The site posed a mixed chemical problem: a binder had to satisfy the backbone hydrogen-bonding groups of a β-strand, cover aliphatic side chains on that strand and the neighbouring helices, and accommodate the charges around them. The target was the Stage 0 sporulation protein A homolog from Desulfitobacteriaceae, possibly a single domain of it.

Target sequence: MKHCPKILILDNEEALRAIIAQRLKRKGYEIVEAGTAEEGLSLLKETLIDIVLLDIKLPDGDGLILLPKIA

Starting minibinder, 83 residues: PPRRVIAYAYVFDRNGNLVRRYAFIEDGEEVEVEEEEVEVQRYRPPEGAADRPPVPPSVIRDILEVPREVVRDLLRFLREIYQ

In silico complex, binder last:
Amino acid sequence: MKHCPKILILDNEEALRAIIAQRLKRKGYEIVEAGTAEEGLSLLKETLIDIVLLDIKLPDGDGLILLPKIA
Amino acid sequence: PPRRVIAYAYVFDRNGNLVRRYAFIEDGEEVEVEEEEVEVQRYRPPEGAADRPPVPPSVIRDILEVPREVVRDLLRFLREIYQ
């Protein structure tokens, strides 16, 4: 069980995102960050992501709408 | 009384199926987390997804608690300044 879960944080507010990411990194998690829905979708298609932490207020779309497009 | 969803956490299984969603809800000065019913949705992961282990409960706990702690600390700080 040495695989570290990879967490995608989608949030356009850089300060809050950075604080949350830093605290999770201190706990040993691998964090990838995106500030737009487009970036988040690209990461989901190209990287194994276990958890998406999503802020609704994305600049280019509602994050809830993006999940069906991944399938 | 109005409740605002401010974030979601989406958890996927080894096959890329969405298996759990949590909503982070701003309720006045606190952030609550509610687990929401999820209709199974498939997401096509990159190659190798089937090799990963399931997400442990301790990871889920951290994902739910860290954002709440950060937001709660920020709201407490702002209250001290603006009250």

All structures and effects on binding were predicted computationally, and none was measured.

In the starting model, binder Tyr8, Tyr10 and Phe12, on the first strand, formed backbone hydrogen bonds with target Leu54, Val52 and Asp50, respectively. The binder's helix laid Ile63, Val66, Pro67 and Val70 over a hydrophobic patch around target Ile20 and Leu24. Each variant carried swaps made in the best binder so far, termed the parent.

## Variant 1

E69N+V70A seemed to leave predicted affinity intact, and the parent was kept. In the binder's helix, Val70 had packed against target Ile19, Ile20 and Arg23, which the smaller alanine only grazed. Position 69 remained marginal to the interface. Binder Val71 gained a contact with target Leu16, which may have offset the lost packing.

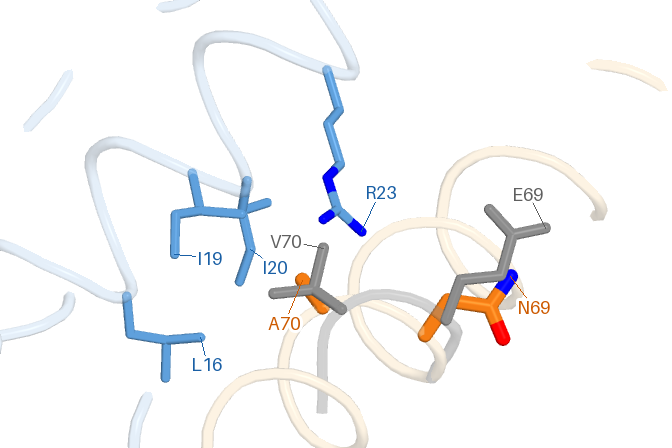
V70A and E69N near target Leu16, Ile19, Ile20 and Arg23, with old side chains in gray, new ones in orange and target residues in blue. The close-ups each come from a single predicted structure, whose polar contacts are dashed; the discussion ignores those that don't recur across predictions.

## Variant 2

The computed binding call for V11Y+A49N+V70F was a large loss. The variant could not be placed reliably on the target. In the parent, strand residue Val11 and loop residue Ala49 made only glancing contacts, whereas Val70 sat against the target helix bearing Ile19 and Ile20. An aromatic ring at 11 or 70 may have crowded the interface, but neither was tested alone.

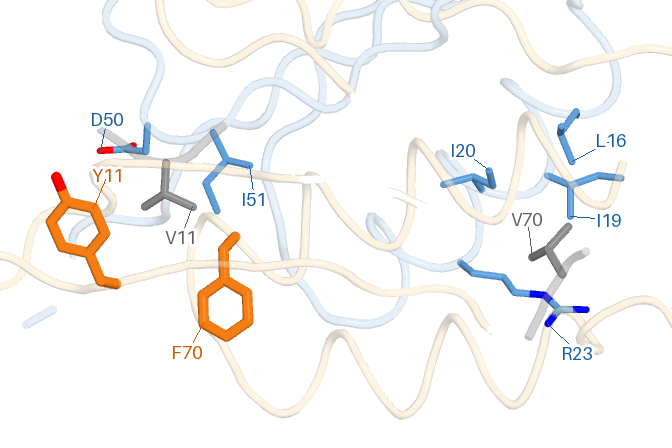
V70F and V11Y laid onto the parent's pose, with target Ile19, Ile20, Arg23, Asp50 and Ile51.

## Variant 3

With F24V+P67D in place, predicted binding was far weaker than for the parent. No dependable pose emerged. Binder Phe24, on the second strand, had covered target Leu53, and Pro67 in the helix had met target Ile20. Shrinking one hydrophobic side chain and placing a carboxylate beside an aliphatic surface were both plausible costs.

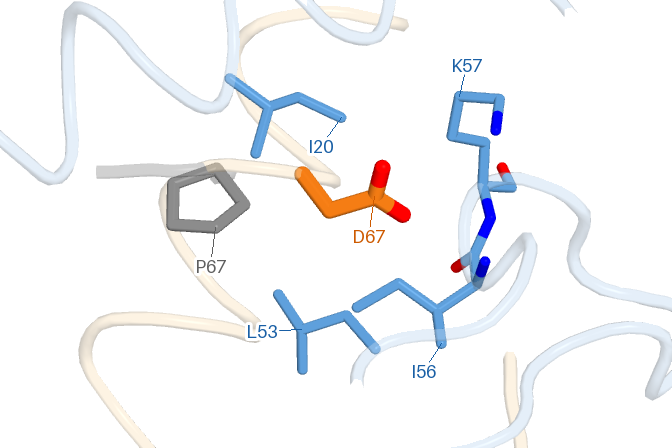
P67D with target Ile20, Leu53, Ile56 and Lys57.

## Variant 4

I6L+P53Y appeared to diminish modelled affinity. Binder strand residue Ile6 had brushed target Asp55 and Ile56, and loop residue Pro53 had rested on target His3. The variant's placement was uncertain, and these modest contacts did not explain the loss.

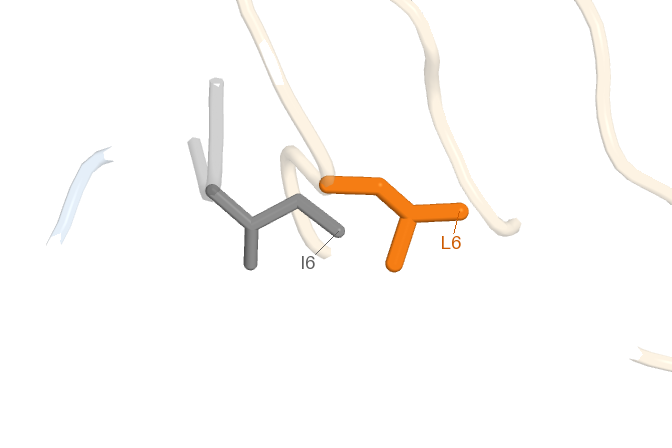
I6L, with no target residue near enough to be drawn.

## Variant 5

For Y10K+E47D, the predicted binding call was essentially no change, so the parent stayed. Binder Tyr10 had paired with the backbone of target Val52 and packed against Val52, Leu54 and Leu67. In a shifted pose, lysine kept only the Leu54 contact, presumably through its methylene groups. The loop swap at 47 removed a faint contact with target Leu48. Why these losses cost so little was unclear.

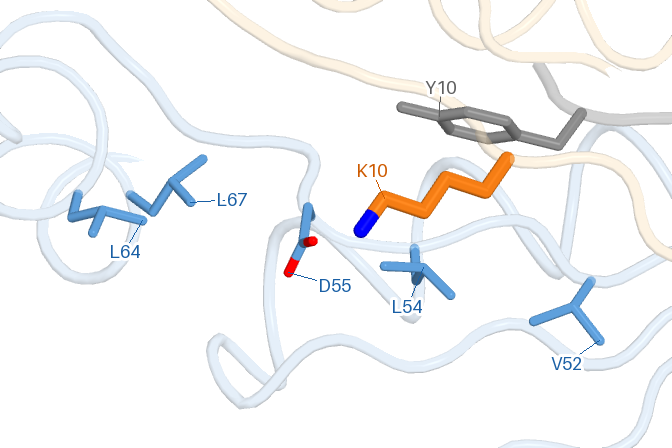
Y10K with target Val52, Leu54, Asp55, Leu64 and Leu67.

## Variant 6

With P46M+P67Y in place, computed binding was stronger, and this variant became the parent. In the binder's helix, Tyr67 kept proline's contact with target Ile20 and also reached Leu53 on the target strand. In the loop, Met46 only skimmed the region of target Glu46 and Leu48 where proline had packed. The contacts suggested that the gain came from a ring spanning two hydrophobic side chains, although the swaps were not separated.

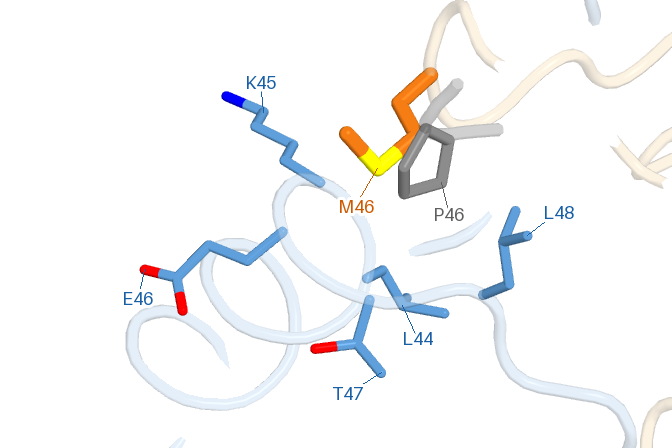
P46M beside target Leu44, Lys45, Glu46, Thr47 and Leu48.

## Variant 7

R4E+A49V+P53N seemed to diminish predicted affinity sharply. All three swaps lay in binder loops. Asn53 lost proline's packing on target His3, Val49 lost a light touch on target Leu48, and position 4 had no stable partner before or after. The pose moved and the backbone bond from binder Ile6 to target Ile56 disappeared, so the damage may have been partly indirect.

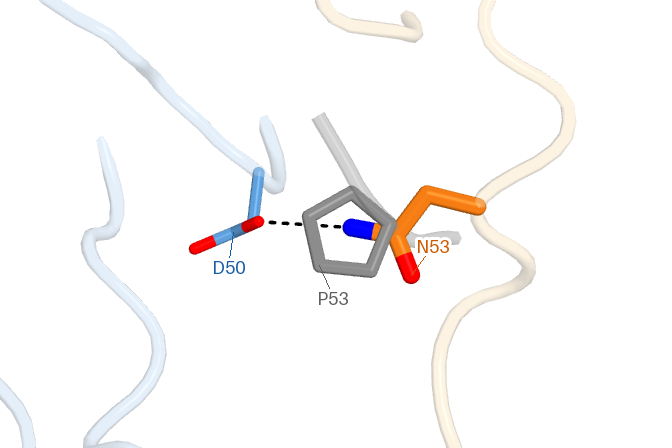
P53N near target Asp50, with the parent laid onto the new pose.

## Variant 8

The modelled binding call for P45Y+I63Y was a large loss. Binder helix residue Ile63 had nestled among target Ile7, Leu24, Tyr29 and Leu53, and tyrosine retained only Leu24 and Leu53. A long, flat, polar-tipped side chain probably suited this pocket less than a branched aliphatic one. In the loop, Tyr45 gained packing on target Leu44 and a hydrogen bond to the backbone of target Ile49, without rescuing the variant.

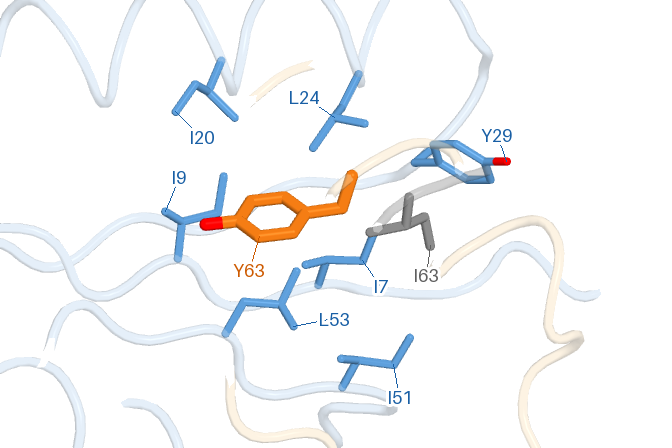
I63Y among target Ile7, Leu24, Tyr29, Ile51 and Leu53.

## Variant 9

With A7S+M46P+V70P in place, binding was predicted to be much weaker than for the parent. Pro70 lost valine's packing on target Ile19 and Ile20, while the already light contacts of strand position 7 and loop position 46 dwindled or vanished. Proline lacks an amide hydrogen and may have distorted the binder's helix at 70, though its effect was not isolated.

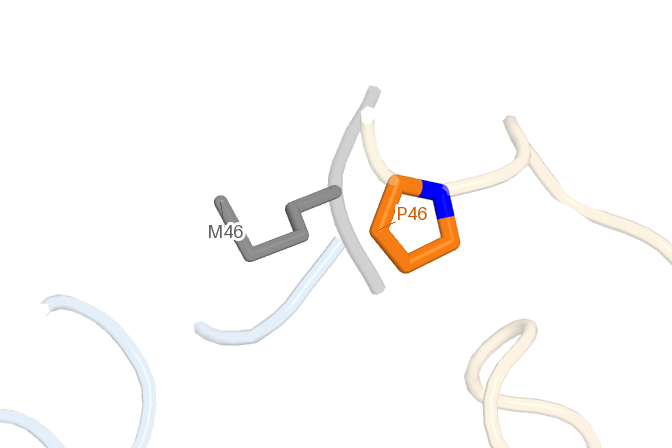
M46P, with the parent laid onto the new pose and no target residue close enough to draw.

## Variant 10

R44I+P53L+V59P appeared to lower computed affinity. In the binder's helix, Pro59 scarcely reached target Tyr29, against which valine had packed. In the loop, Leu53 lost the contact with target His3, and position 44 remained unengaged. The first strand also changed its backbone partners, making the loss hard to assign to one swap.

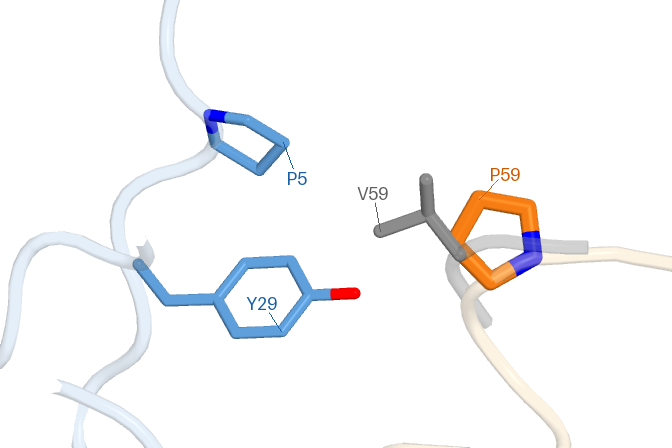
V59P with target Pro5 and Tyr29.

## Variant 11

The predicted binding call for V11I+E39H was a loss. The larger Ile11 on the binder's first strand packed against target Ile51, which valine had only grazed, while position 39 on the third strand still had no stable partner. However, the pose shifted, separating binder Ile6 from its backbone bond with target Ile56 and binder Ile63 from target Leu24. These losses may have outweighed the local gain.

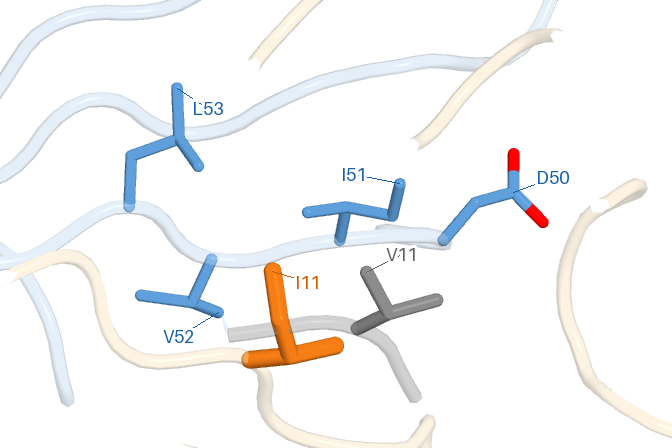
V11I beside target Asp50, Ile51, Val52 and Leu53.

## Variant 12

With Y8M+P45D+I63Y in place, modelled binding was far weaker than for the parent. No reliable complex was obtained. Binder strand residue Tyr8 had packed against target Ile56 and Leu64, whereas loop residue Pro45 had no lasting contact. This second large loss involving I63Y was consistent with a poor fit near target Ile7 and Leu24, although other swaps accompanied it both times.

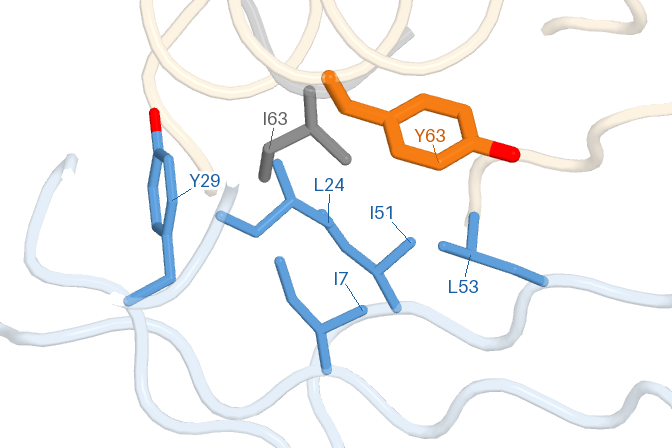
I63Y with target Ile7, Leu24, Tyr29, Ile51 and Leu53.

## Variant 13

A7F+R44W+R52K seemed to reduce predicted affinity. Both new rings found partners: strand residue Phe7 met target Asp55 and Lys57, and loop residue Trp44 met target Leu44 and Val52. Lys52, however, lost arginine's salt bridge to target Asp50 and its packing on Leu48, perhaps for want of the guanidinium group's reach. The shifted pose also broke backbone bonds made by binder Ile6 and Tyr8.

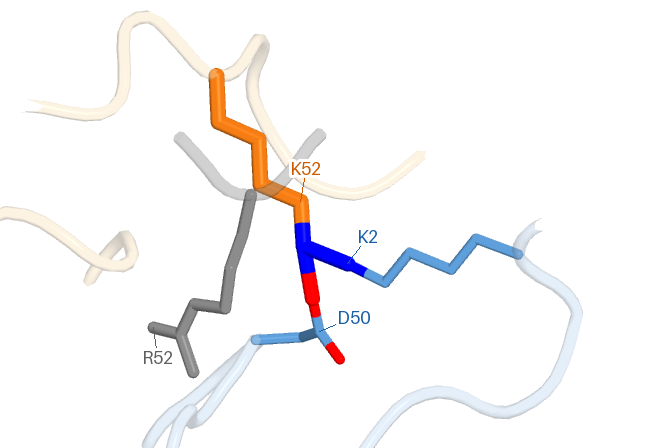
R52K near target Lys2 and Asp50, with the parent laid onto the new pose.

## Variant 14

For Y43W+R44M+M46N, the computed binding call was a loss. Tyr43, on the binder's third strand, had packed against target Ile70, and Met46 had skimmed target Lys45, Glu46 and Leu48. In the altered pose, none of the three new residues held a stable contact, suggesting that this stretch of strand and loop had disengaged.

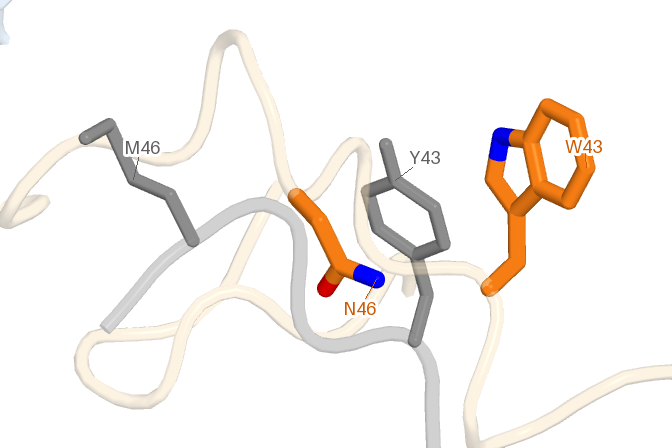
Y43W and M46N, with the parent laid onto the new pose and no target residue within drawing range.

## Variant 15

With M46P+D62E+L74F in place, predicted binding was stronger, and this variant became the parent. Binder Leu74 had made no stable contact, but Phe74 reached target Ala15, Leu16 and Ile19, lengthening the hydrophobic face of the binder's helix. The restored Pro46 packed along target Lys45 to Leu48. Glu62 preserved aspartate's salt bridge to target Lys27 and hydrogen bond to target Tyr29.

The strand pairing also changed: binder Tyr8 now bonded to target Asp50 and Val52, and binder Phe12 to target Leu54 and Ile56. This reversed order implied parallel rather than antiparallel pairing. New packing and new pairing could both have contributed, and no single swap could be credited.

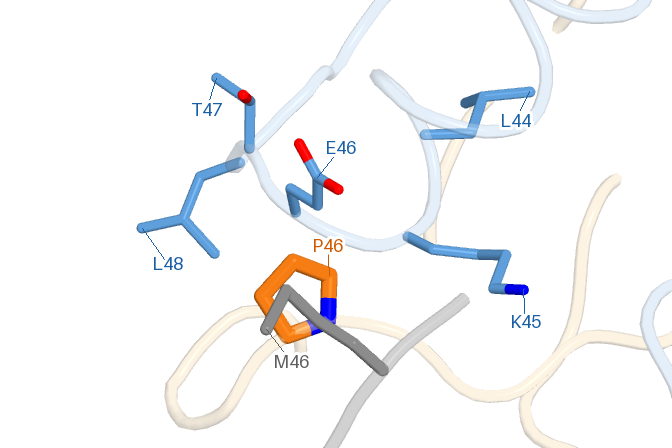
M46P beside target Leu44, Lys45, Glu46, Thr47 and Leu48.

## Variant 16

R14P+Y43F+V71A appeared to diminish modelled affinity. Pro14 removed the binder loop's salt bridge to target Asp55 and its packing on Lys57, and Ala71 in the helix loosened the contact with target Leu16. Phe43 kept tyrosine's packing on target Leu44 and Ile70, making the missing hydroxyl a less likely cause. The first strand reverted toward its earlier pairing.

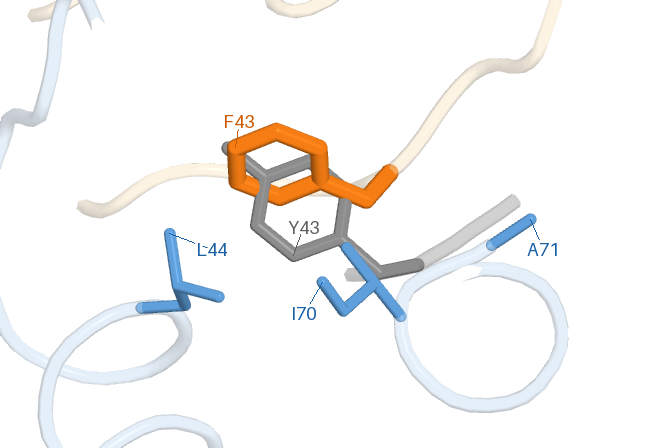
Y43F with target Leu44, Ile70 and Ala71.

## Variant 17

The predicted binding call for Y10I+E62V was a loss. Binder Ile10 kept the backbone bonds to target Val52 and Leu54 and the packing on Leu53, but no longer covered Ile51. Val62 in the helix still touched target Lys27, yet without a carboxylate it formed neither the salt bridge nor the hydrogen bond to target Tyr29. Either change could have mattered.

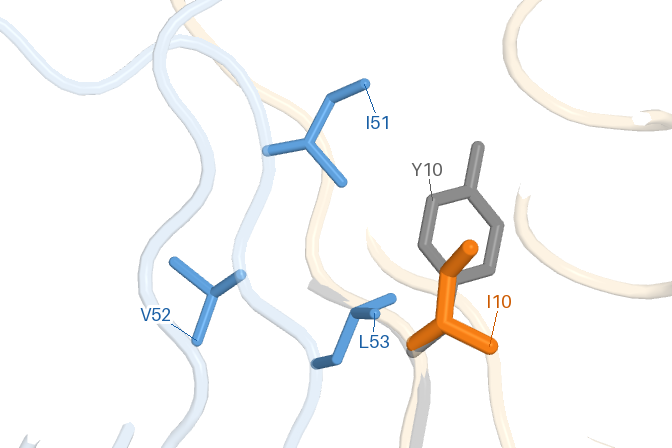
Y10I with target Ile51, Val52 and Leu53.

## Variant 18

With F12Y+I60M+E62K in place, computed binding was weaker than for the parent. In the binder's helix, Lys62 lost both polar interactions and was probably repelled by target Lys27, while Met60 gave up the packing on target Ile51. The strand returned toward its earlier pairing, with binder Tyr12 bonded to target Asp50 instead of Leu54 and Ile56. The three effects could not be separated.

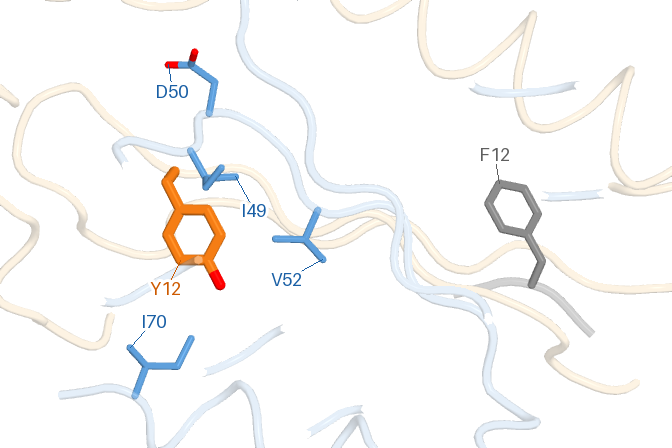
F12Y near target Ile49, Asp50, Val52 and Ile70, with the parent laid onto the new pose.

## Final design and site preferences

The best design was variant 15, which differed from the start by D62E+P67Y+L74F, position 46 having returned to proline. It was predicted to bind far better than the starting design, and its interface was modelled with confidence.

Final sequence: PPRRVIAYAYVFDRNGNLVRRYAFIEDGEEVEVEEEEVEVQRYRPPEGAADRPPVPPSVIREILEVYREVVRDFLRFLREIYQ

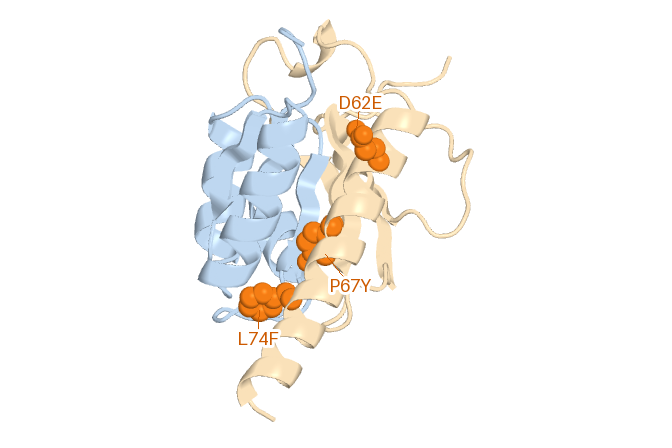
The whole final complex, with the target in pale blue, the binder in pale orange and side chains that differ from the start as orange spheres.

The predictions favored a binder strand paired with target Asp50 to Ile56 through the backbones of Tyr8, Tyr10 and Phe12, with the rings at 10 and 12 covering target Leu53. Beside it, they favored a long hydrophobic helix face: branched Ile63 in the pocket around target Ile7 and Leu24, aromatic Tyr67 across target Ile20 and Leu53, and aromatic Phe74 over target Ala15, Leu16 and Ile19. Binder position 70 accepted either valine or alanine.

At the rim, the favored design matched charges, with an acid at binder position 62 for target Lys27 and arginines at 14 and 52 for target Asp55 and Asp50, respectively. Binder Tyr43 and Pro46 added packing around target Leu44 to Leu48.

Because swaps always came in groups, these residue preferences remained inferences. The predictions disfavored variants with tyrosine at 63, aspartate at 67, phenylalanine at 70, proline at 59 or 70, or no acid at 62, as well as every variant that replaced binder Pro53. They also tended to disfavor new side-chain contacts that came at the expense of backbone pairing with the target strand.